# Mutating an antibody Fv against ArsR1

The target was the arsenic resistance transcriptional regulator ArsR1, from Clostridia.

Target sequence: MDRLQELFKILADETRLRILLLLYRKELCVCEISNILQVSQPKVSRHLAKLRDLGYVRDERQGQWIFYHLRIDNQLSKEILEKIISHIQEYPAALKDLERLSEMEKNKRLCERKNL

Starting Fv, numbered sequentially along each chain: VH: EVQLLESGGGLVQPGGSLRLSCAASGFTFSNYAMSWVRQAPGKGLEWVSSISDSGSTTYYADSVKGRFTISRDNSKNTLYLQMNSLRAEDTAVYYCARINDGSSSSSGPLDVWGQGTTVTVSS VL: QAVLTQPASLSASPGASASLTCTLRSGFNIDVFILYWYQQKPGSPPQYLLRYYSDLLKQQGSGVPSRFSGSKDASANAGILLISGLQSEDEADYYCMINYKGILVFGGGTKLTVL

Predicted structure:
Amino acid sequence: MDRLQELFKILADETRLRILLLLYRKELCVCEISNILQVSQPKVSRHLAKLRDLGYVRDERQGQWIFYHLRIDNQLSKEILEKIISHIQEYPAALKDLERLSEMEKNKRLCERKNL
Amino acid sequence: EVQLLESGGGLVQPGGSLRLSCAASGFTFSNYAMSWVRQAPGKGLEWVSSISDSGSTTYYADSVKGRFTISRDNSKNTLYLQMNSLRAEDTAVYYCARINDGSSSSSGPLDVWGQGTTVTVSS
Amino acid sequence: QAVLTQPASLSASPGASASLTCTLRSGFNIDVFILYWYQQKPGSPPQYLLRYYSDLLKQQGSGVPSRFSGSKDASANAGILLISGLQSEDEADYYCMINYKGILVFGGGTKLTVL
């Protein structure tokens, strides 16, 4: 039961949920997440540290940048988040975040990633 | 084995009515949303209507709103499409399809299709 | 409303790859949709191939070979069905689909010829 409560506490924070939904789309660095969400880099970093400590994300250095990607080992957590994505059209705030990510990709405003 | 079998197609005059049925077997019908999709001769796929697993929520393409009614009887594992005020443009093969998203919503792939039943609307 | 546009036909050689595009109308963003793909052979009903949202959320239909895969081209606002190692049985019509608030939208279909 404690792990189930923990999941809902994670998802109940608006900023953490928005981070998770972005990372389902693409791995991102702190500056990119901060820009998309319009949330300060220190605040984004604190949420990412919590998500990493709870086993939801991992960081990987690629050149001068540190990228965060989803790594969800719990099958129930994965299924809940994927169900949210399947209904994303019903949530305008989440759509705005994803639209900003798409615009940054189109305009080549993302941090440089390793080839492959 | 999961199967969907459509019936009730035929030749009908413009303005007429027809009721299509889709018999489901090999799965728990009441757990799945369902769709009707049609295909005019030599044309592509056109979604017609969807219904939730309980039947409480229905969706219709603009081209059929007010003329077609989707329904289901979960005790008989049967999906229905009541088609009224038929037009020549409704001539098509009508497919029954299962929506599979792992839940009761009308979101997900059409993962099982029937063989279709032909509706011809002609003078 | 939302419209998906596919080229009417495409030809490719056996053993090669075919890249089938599905372009979403301006004003809608392909990146926020799950894109579904279907194959239809002459005289048969369509069959579900796969769905693609991102590399982290995608699913192959039951029995669909791994040589079928999905992707997106955000700059073109399009989804892509890639068929590698083309075989003669891959000759078929291919349809993309999205779900917009309960409304299912199909593309017009692409006839793939393998020759």

All structures and binding changes here were predicted by computation, and none was measured.

## Heavy S103A

Heavy S103A was expected to leave affinity for the target about intact. In CDR-H3, heavy Ser103 had hydrogen-bonded to target Lys83, whereas alanine, lacking the hydroxyl, made no lasting contact. The salt bridge from heavy Asp101 to the same lysine also disappeared, suggesting that neither interaction contributed much. The starting Fv remained the working design.

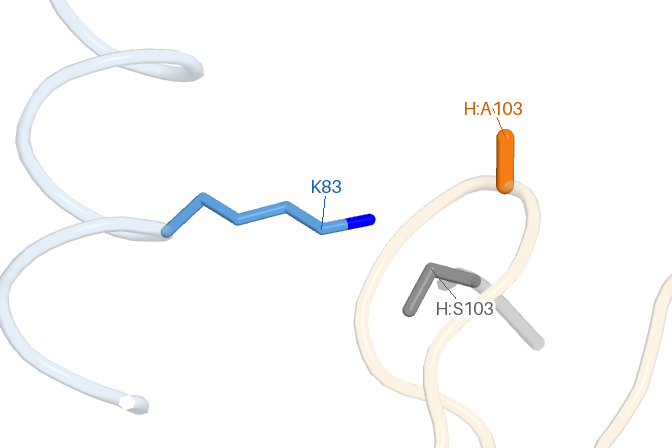
Heavy S103A beside target Lys83, with the old side chain gray, the new one orange and the target residue blue. Each close-up shows one of several predicted models, with close polar atoms joined by dashes; the discussion ignores those that don't recur across predictions.

## Light L57I

With light L57I engineered in, the Fv was predicted to be a looser partner for the target. Light Leu57, in CDR-L2, had rested against target Tyr24, Glu82 and Ile85. The mutant could not be placed reliably, so its contacts were unknown. Isoleucine branches closer to the backbone than leucine and may have fitted this surface less well. Leucine stayed.

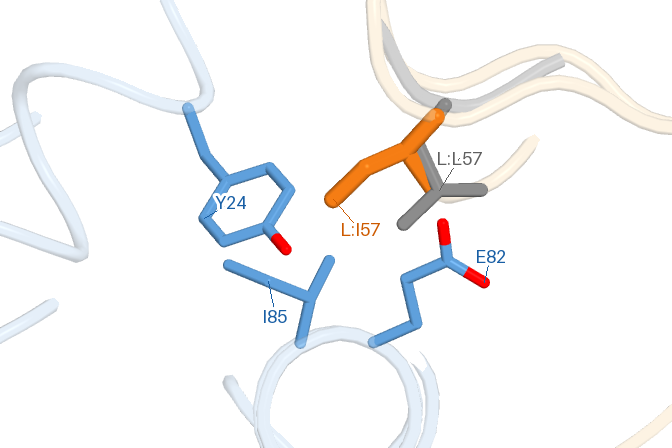
Light L57I with target Tyr24, Glu82 and Ile85.

## Heavy D101L + S107T

Heavy D101L + S107T left the Fv about as good a binder in the model. In CDR-H3, heavy Leu101 gave up the salt bridge to target Lys83 but kept the backbone hydrogen bond, which needs no particular side chain. Heavy Thr107 settled against target Ser86, where serine had only grazed Ser86 and His87. The effects may have been small or may have cancelled, and neither mutation was kept.

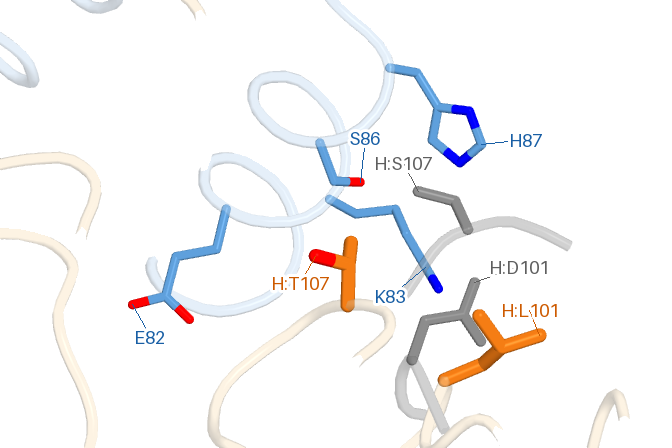
Heavy D101L + S107T with target Glu82, Lys83, Ser86 and His87.

## Light L57F

Engineered into the working design, light L57F tightened predicted binding. The phenylalanine lay against target Tyr24, Glu82 and Ile85, just as leucine had. Since the partners were unchanged, the gain probably came from fit: a broad aromatic ring can cover more of a tyrosine and an isoleucine. This mutant became the working design.

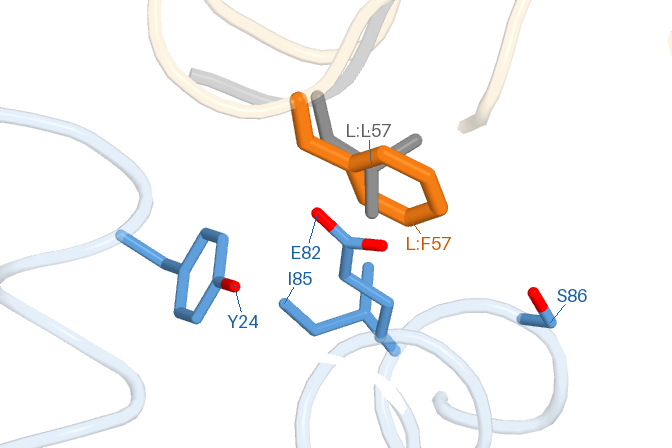
Light L57F with target Tyr24, Glu82, Ile85 and Ser86.

## Light K101N

Light K101N was expected to lower affinity for the target. In CDR-L3, light Lys101 had leaned on target Gln89, while the shorter asparagine only brushed Gln89 and Glu90. Lysine's long hydrocarbon stem may have supplied packing that asparagine could not reach far enough to replace. The mutation was dropped.

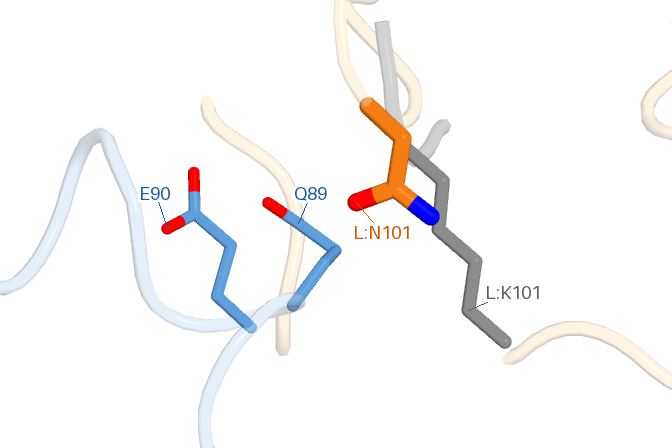
Light K101N near target Gln89 and Glu90.

## Light V32L + I34K

With light V32L + I34K, the Fv was predicted to be a far looser partner. In CDR-L1, light Val32 had made a backbone hydrogen bond to target Gln89 and packed against Leu95 and Leu98, while light Ile34 had covered target Ile85 and Ser86. No trustworthy arrangement emerged for the mutant. Placing a charge against a largely nonpolar patch was a plausible cause, but the two effects could not be separated. Both mutations were discarded.

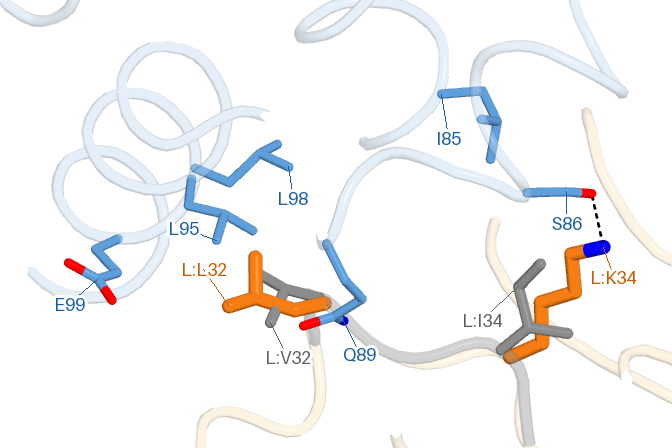
Light V32L + I34K with target Ile85, Ser86, Gln89, Leu95 and Leu98.

## Light F57K

Light F57K left the Fv a much weaker binder in the prediction. It removed the ring that had covered target Tyr24, Glu82 and Ile85, and the mutant's position on the target was uncertain. Although lysine might have seemed a good partner for that glutamate, the result suggested that the site valued nonpolar coverage above a complementary charge. Phenylalanine stayed.

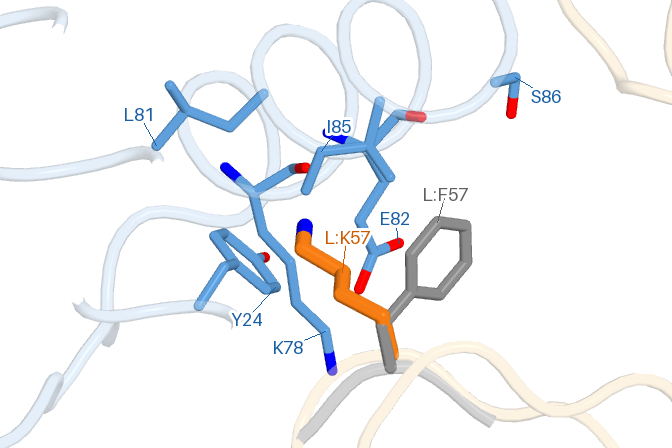
Light F57K, laid onto the earlier design's pose, with target Tyr24, Glu82, Ile85 and their neighbours.

## Heavy S104T

Introduced into the working design, heavy S104T roughly preserved modelled binding. This CDR-H3 serine had no persistent contact with the target, and threonine only skimmed target Lys83 and His87. An extra methyl group at the edge of the interface apparently changed little, and it was not retained.

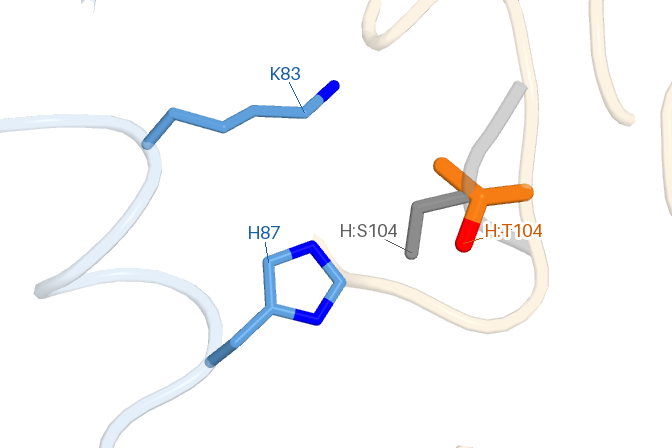
Heavy S104T near target Lys83 and His87.

## Heavy S107T

Heavy S107T alone was expected to leave affinity essentially intact. In this working design heavy Ser107 rested against target His87, whereas threonine made only glancing contact with Ser86 and His87. Together with the earlier double mutant, this suggested that either small hydroxyl side chain served here. The working design did not change.

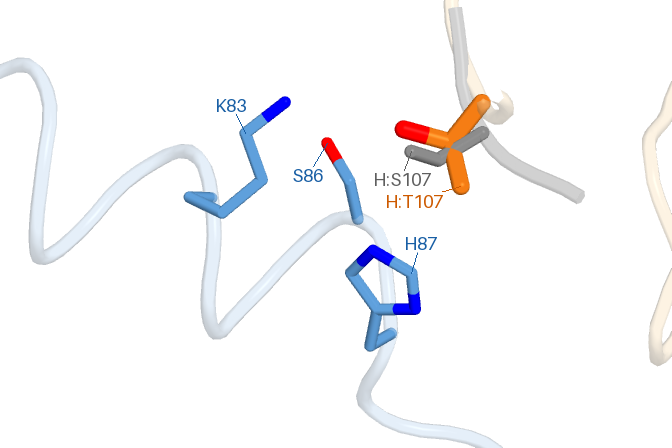
Heavy S107T with target Lys83, Ser86 and His87.

## Light D31L

With light D31L in place, the target was predicted to find the Fv a far looser partner. Light Asp31, in CDR-L1, had formed a salt bridge with target Arg25 and a hydrogen bond to Ser102, despite lying near the like charge of target Glu105. Leucine still touched Arg25 and Ser102 but could make neither polar interaction. Nearby, light Val32 lost its backbone hydrogen bond to target Gln89 and light Asn99 gained one. Losing the aspartate's bonds probably outweighed any relief from repulsion, and the mutation was rejected.

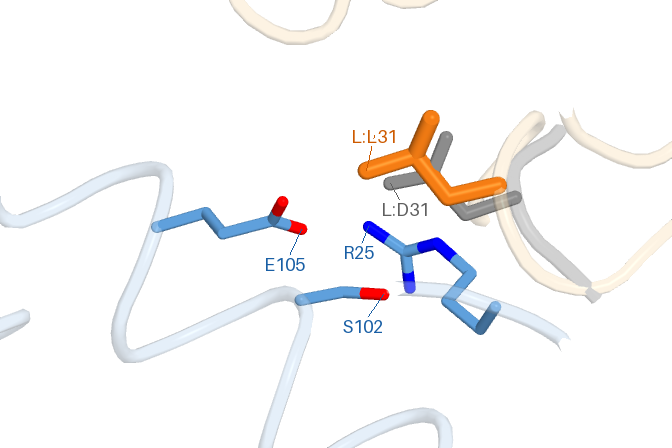
Light D31L with target Arg25, Ser102 and Glu105.

## Heavy S106D + light D31I

Heavy S106D + light D31I left the Fv a weaker binder in the model. Heavy position 106, in CDR-H3, scarcely reached target His87 as either serine or aspartate. Light Ile31 lay against target Arg25 and Ser102 without the salt bridge or hydrogen bond. That loss was the likelier cause, although neither mutation was tested alone. Neither was carried forward.

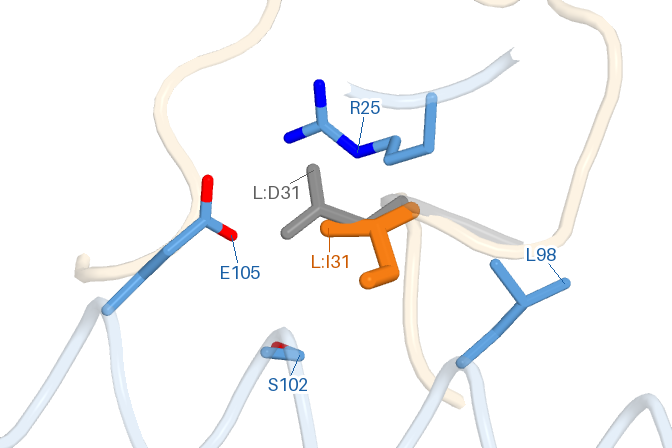
Light D31I with target Arg25, Leu98, Ser102 and Glu105.

## Light Y53F

Engineered into the working design, light Y53F tightened computed binding. In CDR-L2, light Tyr53 had contacted target Arg25 and Ile85, while phenylalanine contacted Ile85 and Leu98. Removing the hydroxyl may have let the ring settle onto more nonpolar surface. The surroundings adjusted too: light Val32 gained contact with target Glu99 and light Phe57 with target Ser86, while light Leu56 lost touch with target Leu70. The working design now carried light Y53F + L57F.

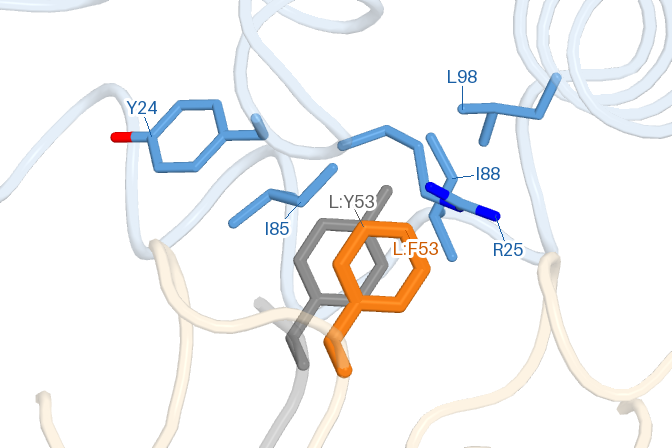
Light Y53F with target Tyr24, Arg25, Ile85, Ile88 and Leu98.

## Light D31Y

Light D31Y was expected to lower affinity sharply. The tyrosine hydrogen-bonded to target Arg25 and Glu105 and packed against both, as well as Leu98, Leu101 and Ser102. However, the aspartate's salt bridge and its hydrogen bond to target Ser102 were gone, and light Val32 no longer touched target Glu99. A wider footprint apparently could not replace a well-placed charge, so aspartate stayed.

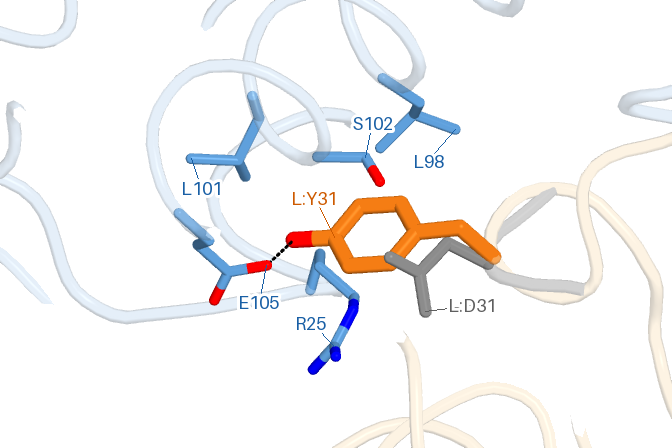
Light D31Y with target Arg25, Leu98, Leu101, Ser102 and Glu105.

## Light D31S + L56I

With light D31S + L56I, the Fv was predicted to be a looser partner. Light Ser31, short and uncharged, hardly reached target Arg25, Leu98 and Ser102. In CDR-L2, light Ile56 kept leucine's contact with target Tyr24 and added Lys26. Elsewhere, heavy Ser103 gained a hydrogen bond to target Lys83, and light Val32 lost contact with target Glu99. The missing aspartate offered a consistent explanation, though a cost from light L56I could not be excluded. The pair was set aside.

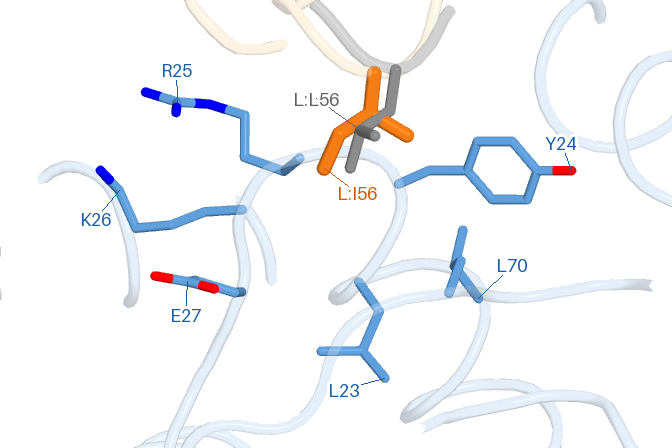
Light L56I with target Tyr24, Lys26, Leu70 and their neighbours.

## Heavy S107N + light F57L

Heavy S107N + light F57L left the Fv a far weaker binder in the prediction. Heavy Asn107 hydrogen-bonded to the backbone of target Ser86 and rested on His87, both of which serine had only brushed. Back at leucine, light position 57 kept target Glu82 and Ile85 but lost Tyr24 and Ser86, and light Val32 again lost target Glu99. Given the earlier result for light L57F, removing the ring probably explained at least part of the drop. Neither mutation was adopted.

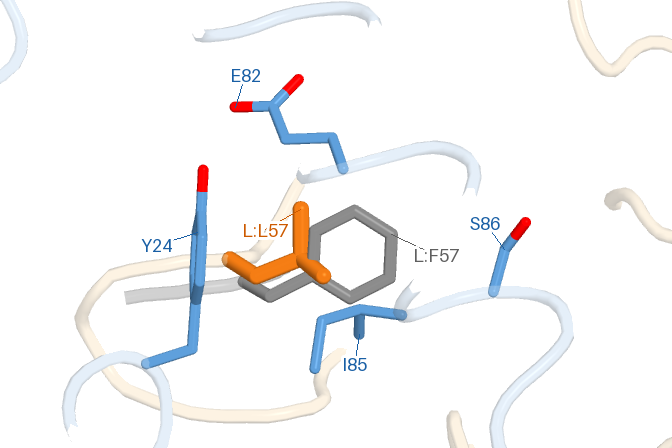
Light F57L with target Tyr24, Glu82, Ile85 and Ser86.

## Light V32I + L56M

Built into the working design, light V32I + L56M tightened predicted binding. Light Ile32 kept valine's backbone hydrogen bond to target Gln89 and its packing against Leu95, Leu98 and Glu99. Light Met56 still touched target Tyr24 and also reached Leu70. Heavy Ser104 gained a hydrogen bond to target Glu90, light Ile34 met target Ile88, and light Phe53 met target Arg25. A little more nonpolar bulk and reach may have improved the fit, but neither mutation could be credited alone. Both entered the working design.

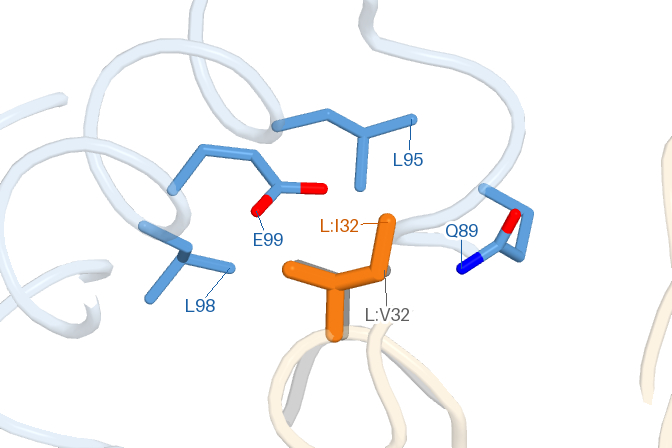
Light V32I with target Gln89, Leu95, Leu98 and Glu99.

## Light D31W

Light D31W was expected to lower affinity for the target. Tryptophan lay against target Arg25 but formed no salt bridge and lost the hold on Ser102. Hydrogen bonds also shifted in CDR-H3: heavy Ser104 and Ser106 released target Glu90, heavy Ser107 switched from target His87 to the backbone of Ser86, and heavy Ser105 picked up target His87. Once again, packing seemed a poor substitute for the carboxylate, and the mutation was not kept.

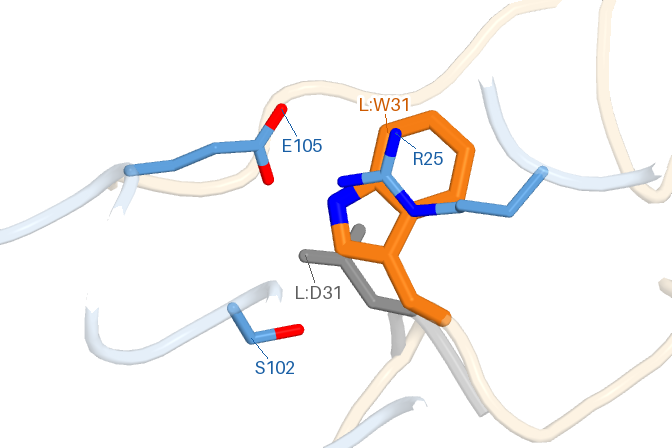
Light D31W with target Arg25, Ser102 and Glu105.

## Light V32I + Y53F + L56M + L57F

The best design overall carried light V32I + Y53F + L56M + L57F, with the heavy chain unchanged. It was predicted to bind far better than the starting Fv, and its interface was modelled with confidence.

Final sequence: VH: EVQLLESGGGLVQPGGSLRLSCAASGFTFSNYAMSWVRQAPGKGLEWVSSISDSGSTTYYADSVKGRFTISRDNSKNTLYLQMNSLRAEDTAVYYCARINDGSSSSSGPLDVWGQGTTVTVSS VL: QAVLTQPASLSASPGASASLTCTLRSGFNIDIFILYWYQQKPGSPPQYLLRYFSDMFKQQGSGVPSRFSGSKDASANAGILLISGLQSEDEADYYCMINYKGILVFGGGTKLTVL

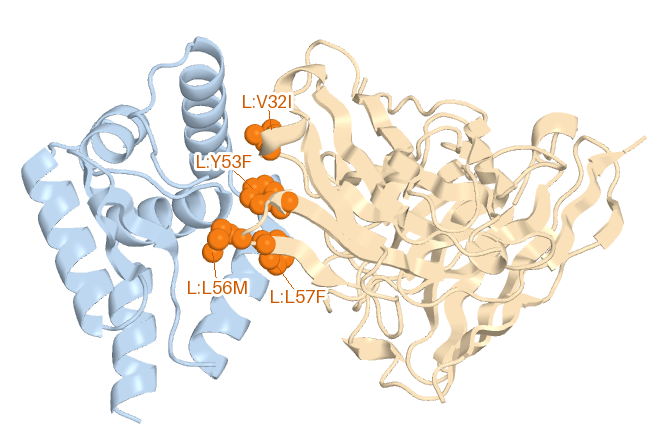
The whole final complex, with the target pale blue, the binder pale orange and the side chains that differ from the start as orange spheres.

## What ArsR1 wanted from a binder

The predictions favored nonpolar coverage from CDR-L2. Light Phe57 lay over target Tyr24, Glu82, Ile85 and Ser86, and light Phe53 over target Tyr24, Arg25, Ile85 and Leu98, with each phenylalanine supported by a single mutant. Light Met56, reaching target Leu70, was favored together with Ile32 in CDR-L1, which sat against target Leu95 and Leu98.

Beside that patch, they favored aspartate at light position 31, paired with target Arg25 and hydrogen-bonded to Ser102. Every mutant that replaced it had lower predicted affinity, whether the substitute was small, aliphatic or aromatic. Light Asn29 and Ser54 supplied further hydrogen bonds but were never varied. CDR-H3 made polar contacts with target Lys83, His87 and Glu90, yet mutants confined to that loop made little difference.

The predictions argued against removing light Asp31, putting lysine or a smaller aliphatic residue at light position 57, shortening light Lys101 to asparagine, and combining light V32L + I34K. Overall, they favored well-fitted hydrophobic side chains around an intact salt bridge to target Arg25.